The surface this binder covers is a long, mostly greasy stretch of helices on an archaeal 2TM domain-containing protein. Aromatic and aliphatic side chains line it, glycines leave shallow hollows between them, and histidines and glutamates add polar character toward one end. The binder, a 90-residue miniprotein, lays two helices along it. Every structure and binding effect you will hear about is a computational prediction, with no experimental measurement behind it.

Here is the target: MDDDQALRDRAYRIAEEKTGFYIHLAAFLFVNAGLWALWYFTSPDSFPWPVFVTGFWGFGLLMHGAGAFFGGRYTEALAEKEYRRLKEGRKP

And here is the starting binder: SLAARILGKLTITPATLTLKLMIRYLKAKKSGASKKELTAIIMEMTKVQIVHSIKVPKVIVKNIIRQAAGGGGDEEAEEEAEEAEEEENN

Predicted starting complex, target first:
């Protein structure tokens, strides 16, 4: 396999994962802003029920970010460590 | 990049469902719906986000396991992604 192609494939995957998180973050902020405005203008005297949506969606967003920024690094680190172990074990 | 496609859909779907439920809430409020009916809409919004909070980690873990297994079974991973998407839409 060509080394330049492998580097391009890796760069594309990393960019795709980070772009997906930024889109998720933008959707989170936009929709939650609308949700809190809806609560404020329709029932400001009631319990701030948008906190449930923000909380659960926020958890999903955090997991997405962890996967996008640390999951690839963690997987690559483990794969590199295992590759080196196998390579050293095969030395004559 | 199958995992990235699945995560992208998991991002868009809860946003779309939440927006539809926000519109339903507003219409119900204007129609004079009871607090019970309005609370039911809020509970549905919360349910959508609970499902989202479970499915995102599930997809991430499955992708890590698939990569650890050497990437074999691309059709199997694609089938699982379709099942996860169908469950979210129900």
């Amino acid at each position: 396999m060509d080394d330049d192609q492998a580097l391009r494939d890796r760069a594309y995957r990393i960019a795709e994962e980070k772009t997906g998180f930024y889109i998720h973050l933008a959707a989170f902020l936009f929709v939650n802003a609308g949700l809190w405005a809806l609560w404020y203008f329709t029932s400001p005297d009631s319990f701030p029920w948008p906190v449930f949506v923000t909380g659960f969606w926020g958890f999903g967003l955090l997991m997405h970010g962890a996967g996008a920024f640390f999951g690839g690094r963690y997987t690559e680190a483990l794969a590199e460590k295992e590759y080196r172990r196998l390579k050293e074990g095969r030395k004559p | 990049s199958l995992a990235a496609r699945i995560l992208g859909k998991l991002t868009i779907t809860p946003a779309t469902l939440t927006l539809k439920l926000m519109i339903r809430y507003l219409k119900a409020k204007k129609s004079g719906a009871s607090k019970k009916e309005l609370t039911a809409i809020i509970m549905e919004m919360t349910k959508v986000q609970i499902v989202h909070s479970i499915k995102v980690p599930k997809v991430i873990v499955k992708n890590i396991i698939r990569q650890a297994a050497g990437g074999g079974g691309d059709e199997e991973a694609e089938e699982e992604a379709e099942e996860a998407e169908e469950e979210e839409n129900n």

Each mutant makes one edit to the binder and is compared with the running best, which at the outset is the starting design.

We begin with I42W. The binder's Ile42, in helix 2, rests against the target's Trp49. This mutant underperforms in silico, and no reliable bound arrangement emerges. An indole is much larger than an isoleucine side chain, and probably finds no room beside the target's own tryptophan.

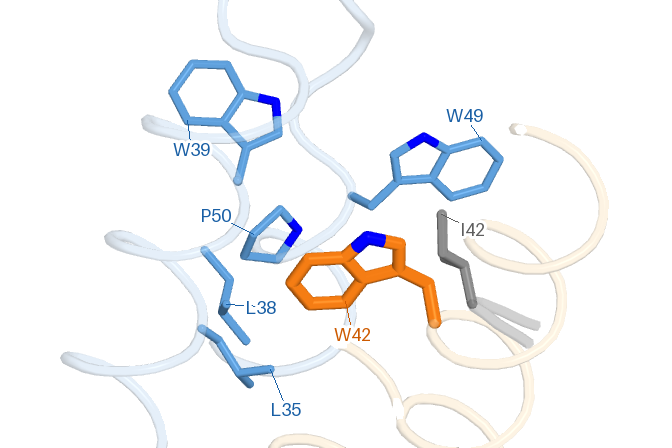
I42W near the target's Leu38, Trp39 and Trp49, with the old side chain in gray, the new one in orange and target residues in blue. Dashes in these pictures mark polar contacts in a single prediction; the description keeps to bonds found in a majority of the models.

Over in helix 1, L7A shortens a leucine that lies against the target's His64. In silico, the mutant is level with the running best. Ala7 touches the target's Gly20 instead, and the binder's Ile60 picks up the target's Met63. These contacts may make up for the missing bulk, but we keep the leucine.

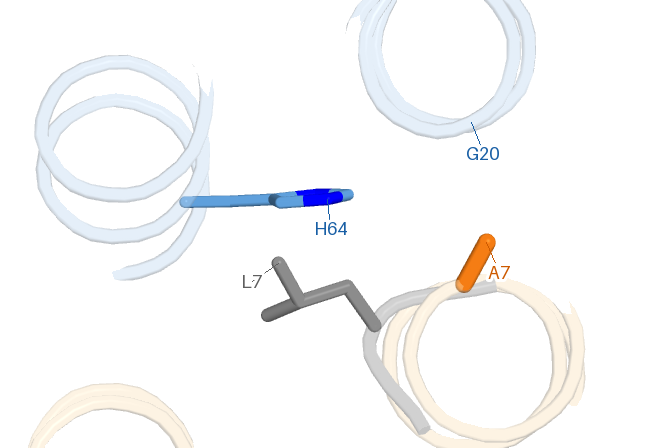
L7A with the target's Gly20 and His64.

P57R replaces a proline in helix 2 that meets the target's Met63. The mutant underperforms in silico, with its placement on the target left uncertain. A long, charged side chain is likely a poor partner for this nonpolar patch.

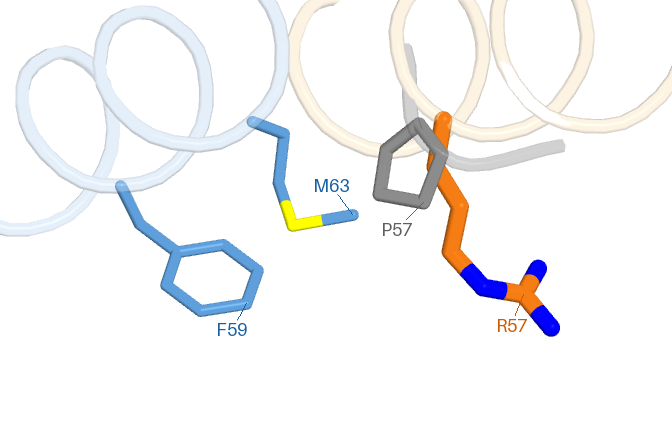
P57R beside the target's Phe59 and Met63.

Now take T11D, where the helix 1 threonine sits against the target's His24. Here the design underperforms in silico, and the prediction cannot settle on a complex. Aspartate gives up threonine's methyl group and brings a charge, which may be costly to shield from water.

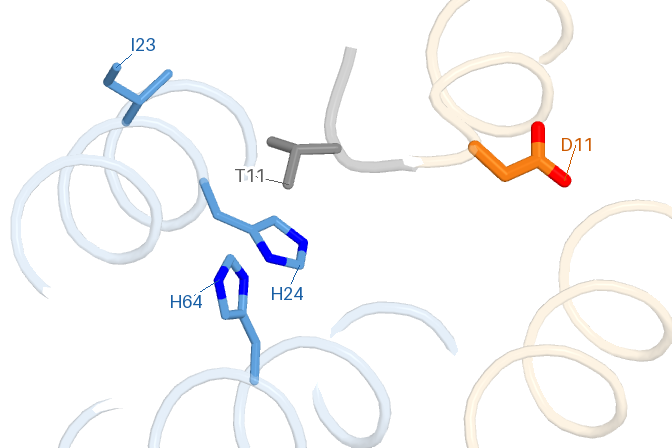
T11D, laid onto the earlier design's pose, with the target's Ile23, His24 and His64.

One turn along, the binder's Ala15 nestles against the target's Trp57, and the edit is A15Y. It underperforms in silico, yielding no trustworthy docking. The alanine presumably lets helix 1 approach closely, whereas a tyrosine ring would hold it away.

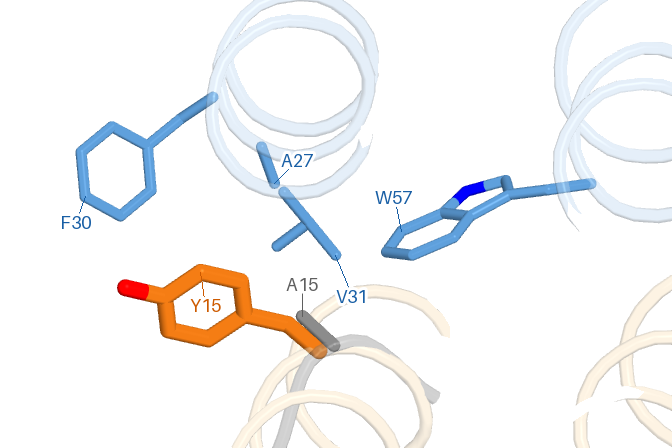
A15Y among the target's Ala27, Phe30, Val31 and Trp57.

I50L moves the branch point of a helix 2 side chain that leans on the target's Phe56. The result in silico is a tie. Leu50 keeps that contact, and farther along the binder's Gln67 meets the target's Thr75. Either aliphatic shape seems to serve against the ring, and isoleucine stays.

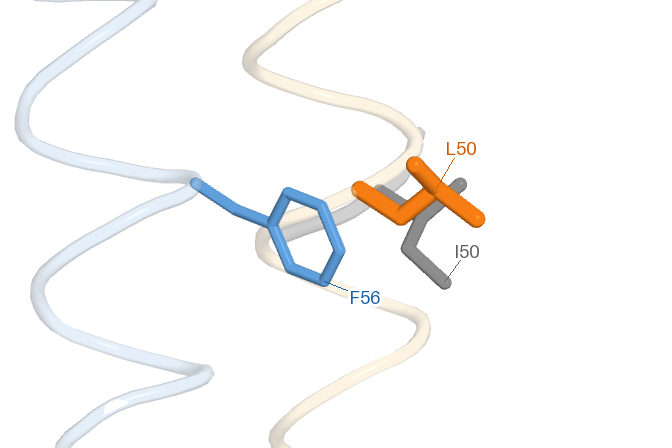
I50L against the target's Phe56.

With T11P we return to the binder threonine beside the target's His24. This mutant underperforms in silico and has no dependable binding mode. Proline lacks the backbone hydrogen used in helical hydrogen bonding, so it may distort helix 1. Taken with the aspartate, it suggests that this site prefers a small, neutral residue that leaves the helix intact.

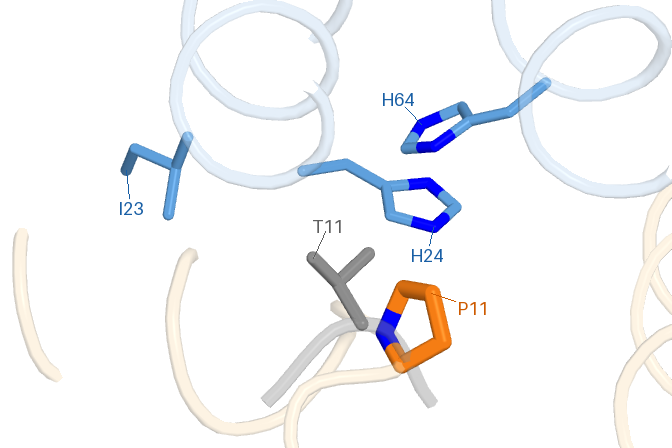
T11P with the target's Ile23, His24 and His64.

T18P changes another helix 1 threonine, one in contact with the target's Val31. In silico it underperforms the running best, and where it would sit is unclear. We may be losing both a snug fit against the valine and regular backbone geometry in the middle of the binding face.

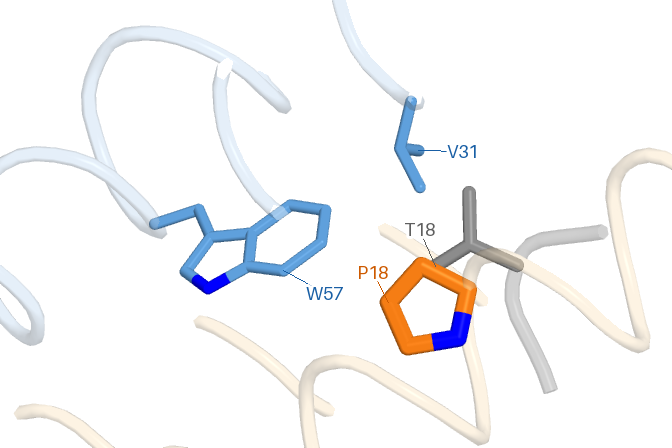
T18P near the target's Val31 and Trp57.

Consider M45Y, at a helix 2 methionine that reaches the target's Leu35. The tyrosine mutant underperforms in silico, without a convincing complex to inspect. Methionine is slender and can bend around its neighbors, something a rigid ring probably cannot manage here.

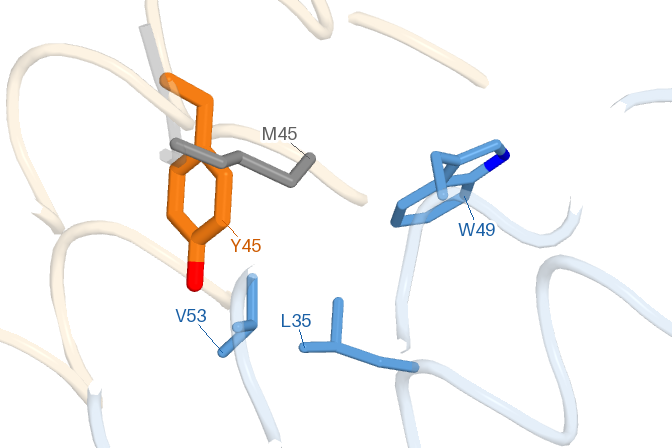
M45Y among the target's Leu35, Trp49 and Val53.

G8R adds a side chain in helix 1, where the glycine has no lasting contact with the target. The mutant outperforms the starting design in silico. Arg8 only grazes the target's Gly20 and Ile23, while the binder's Thr18 gains the target's Trp57. So light a touch may not be the whole explanation, and replacing a flexible glycine could also steady the helix. G8R is carried forward as the running best.

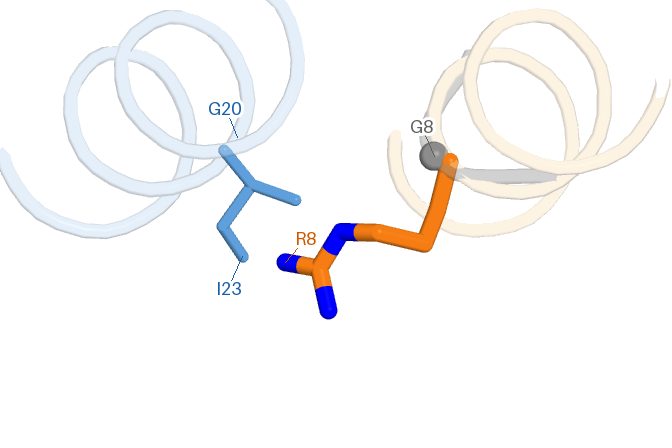
G8R beside the target's Gly20 and Ile23.

On that background comes Q49E. The binder's Gln49, in helix 2, lies across the target's Val53, Phe56 and Trp57. The mutant holds even in silico. Glu49 keeps the same partners, although the binder's Thr18 loses the target's Trp57. Since glutamate and glutamine are nearly the same shape, fit may matter more than charge here. We retain the glutamine.

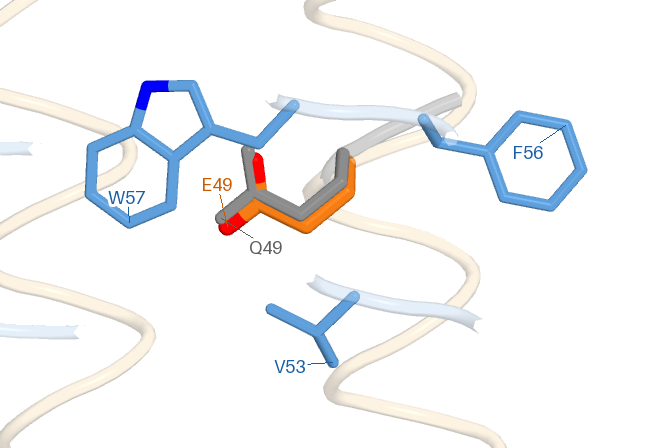
Q49E with the target's Val53, Phe56 and Trp57.

M45I revisits the binder methionine, which in the running best touches the target's Leu35 and Trp49. It underperforms in silico. Ile45 merely brushes the target's Leu35 and Val53. Elsewhere, the binder's Thr18 trades the target's Trp57 for Leu35, and the binder's Ile60 gains the target's Met63. With tyrosine also disfavored, the site appears to want both reach and flexibility.

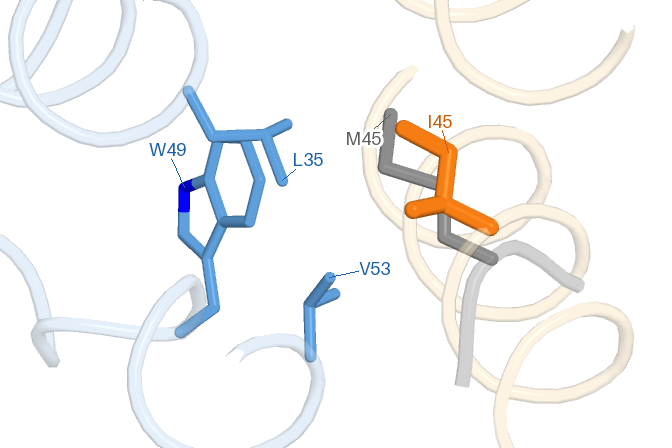
M45I among the target's Leu35, Trp49 and Val53.

In T18F we edit the binder threonine that now contacts both Val31 and Trp57 of the target. This mutant underperforms by a wide margin in silico, and the prediction offers no credible way for it to dock. A phenyl ring probably overfills the space. Alongside the proline result, this argues for a compact residue that a helix can accommodate.

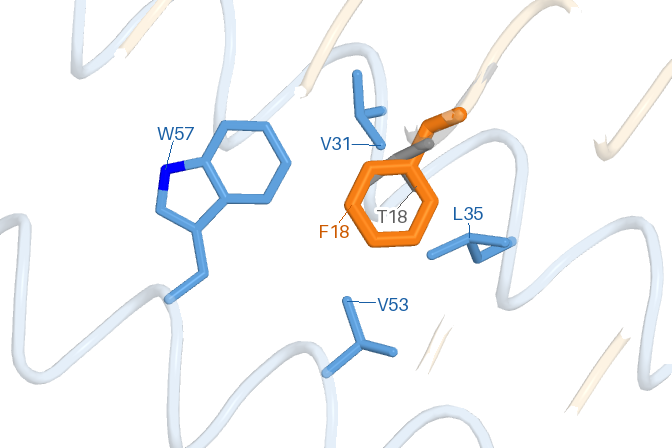
T18F amid the target's Val31, Leu35, Val53 and Trp57.

V56I adds one carbon to a helix 2 valine that sits against the target's Gly60, Met63 and His64. In silico, it outperforms the running best. Ile56 keeps those neighbors, plausibly filling the hollow over the glycine more completely. The binder's Ser53 also gains a hydrogen bond to the backbone of the target's Phe56. There are losses too: the binder's Thr18 and His52 both leave the target's Trp57, and His52 drops its hydrogen bond to the target's His24. V56I joins G8R in the running best.

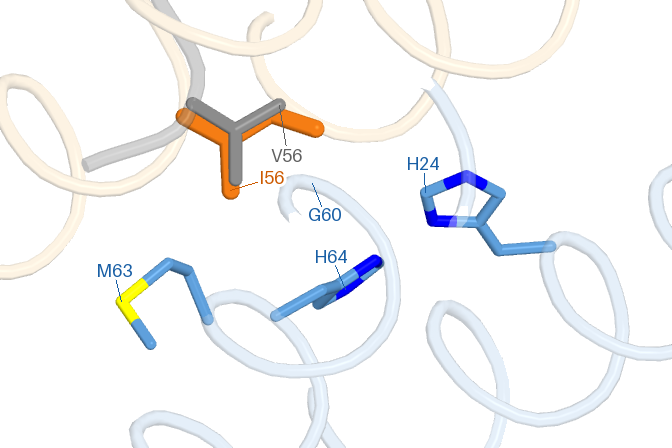
V56I with the target's His24, Gly60, Met63 and His64.

P14N replaces a helix 1 proline that makes no consistent contact with the target. The mutant outperforms the running best in silico. Asn14 settles against the target's Trp57, and the binder's Thr18 returns to that ring. The binder's His52 recovers its hydrogen bond to the target's His24, and the binder's Met45 reaches the target's Val53. Meanwhile, hydrogen bonds from the binder's Ser53 and Asn63 to the target's Phe56 backbone and Glu17, respectively, disappear. Asparagine's fit against the tryptophan may help, as may removing a proline from the helix. We carry P14N forward as well.

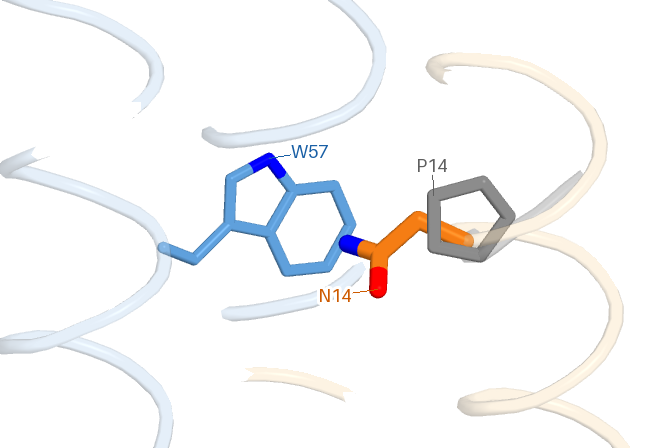
P14N next to the target's Trp57.

I60V trims a helix 2 isoleucine lying on the target's His64 and Gly67. In silico, there is little to choose between mutant and running best. Val60 only skims the target's Met63, His64 and Gly67, while the binder's Gln67 forms a hydrogen bond to the target's Glu17. That bond might offset the looser packing. Ile60 stays.

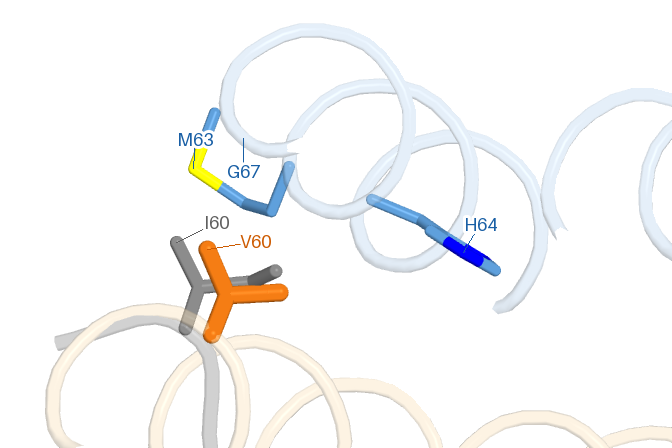
I60V near the target's Met63, His64 and Gly67.

P57S takes us back to the binder proline against the target's Met63. This one matches the running best in silico. Ser57 preserves the contact. The binder's Ser53 exchanges its packing on the target's Phe56 for hydrogen bonds to the backbone of the target's Phe56 and Gly60, and the binder's Ala15 loses the target's Trp57. Given the arginine result, small size seems more important than proline itself, though we keep the proline.

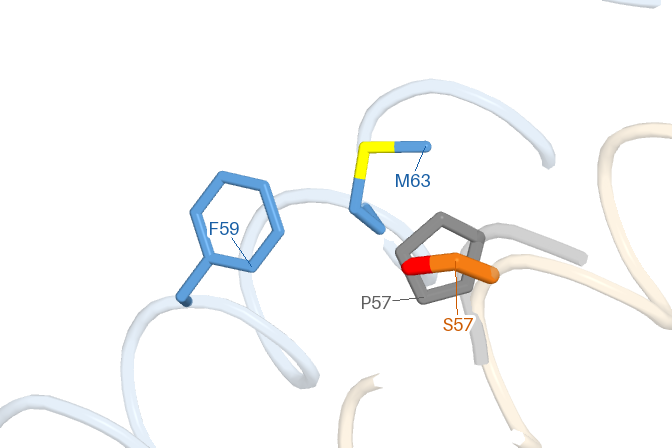
P57S beside the target's Phe59 and Met63.

Far along helix 2, A68N alters an alanine that only just reaches the target's Thr75. Performance in silico is essentially unchanged. Asn68 is just as lightly engaged, probably because it lies at the rim of the interface, and the edit is not kept.

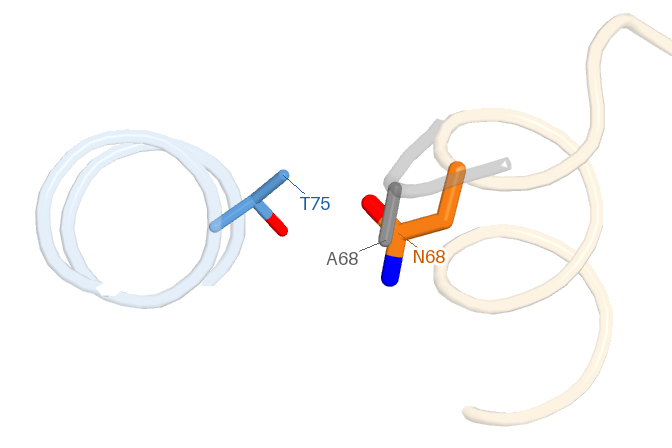
A68N with the target's Thr75.

N14T changes the binder asparagine that rests on the target's Trp57. The mutant underperforms in silico. Thr14 still touches the tryptophan, but the binder's Arg8 loses its packing against the target's Ile23. Threonine branches close to the backbone and may shift helix 1, although the contacts do not settle this. Simply removing the proline and touching the ring apparently falls short of what asparagine offers, so Asn14 stays.

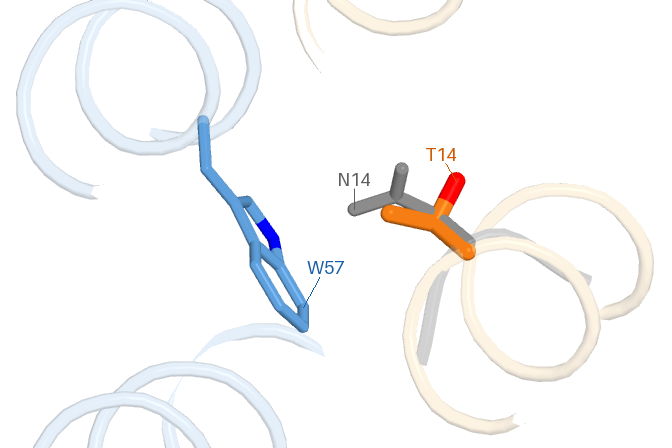
N14T next to the target's Trp57.

The best design overall therefore combines G8R, P14N and V56I. It far outperforms the starting design in silico, and its interface is predicted with confidence.

Its sequence is: SLAARILRKLTITNATLTLKLMIRYLKAKKSGASKKELTAIIMEMTKVQIVHSIKIPKVIVKNIIRQAAGGGGDEEAEEEAEEAEEEENN

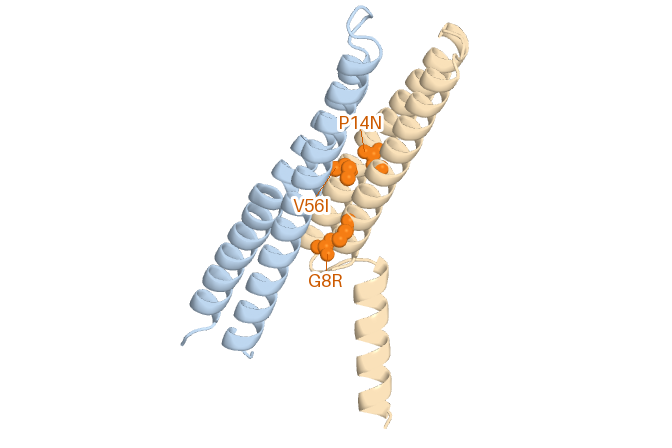
The whole final complex, with the target in pale blue, the binder in pale orange and the side chains that differ from the start as orange spheres.

So what does this target want from a binder? The predictions favor two helices fitted closely to its nonpolar surface. At the center, the target's Trp57 is met by the binder's Asn14, Ala15, Thr18, Gln49 and His52. Positions 15 and 18 seem to need compact side chains, asparagine is preferred to proline or threonine at 14, and 49 accepts glutamine or glutamate.

Toward one end, the predictions favor a flexible methionine at binder position 45, against the target's Leu35, Trp49 and Val53. Isoleucine is preferred to tryptophan at binder position 42, and either isoleucine or leucine suits 50. The binder's Met22, Tyr25 and Leu26 cover the target's Leu38, though they were never varied.

Toward the other end, the favored binder residues are isoleucine at 56, over the target's Gly60, something small at 57, threonine at 11, against the target's His24, and arginine over glycine at 8. Binder positions 7, 60 and 68 tolerate the changes tried. What the predictions disfavor is aromatic bulk at binder positions 15, 18, 42 and 45, a shorter branched chain at 45, proline at 11 or 18, aspartate at 11 and arginine at 57. Even on a surface this greasy, a larger hydrophobic side chain is expected to help binding only where there is room for it.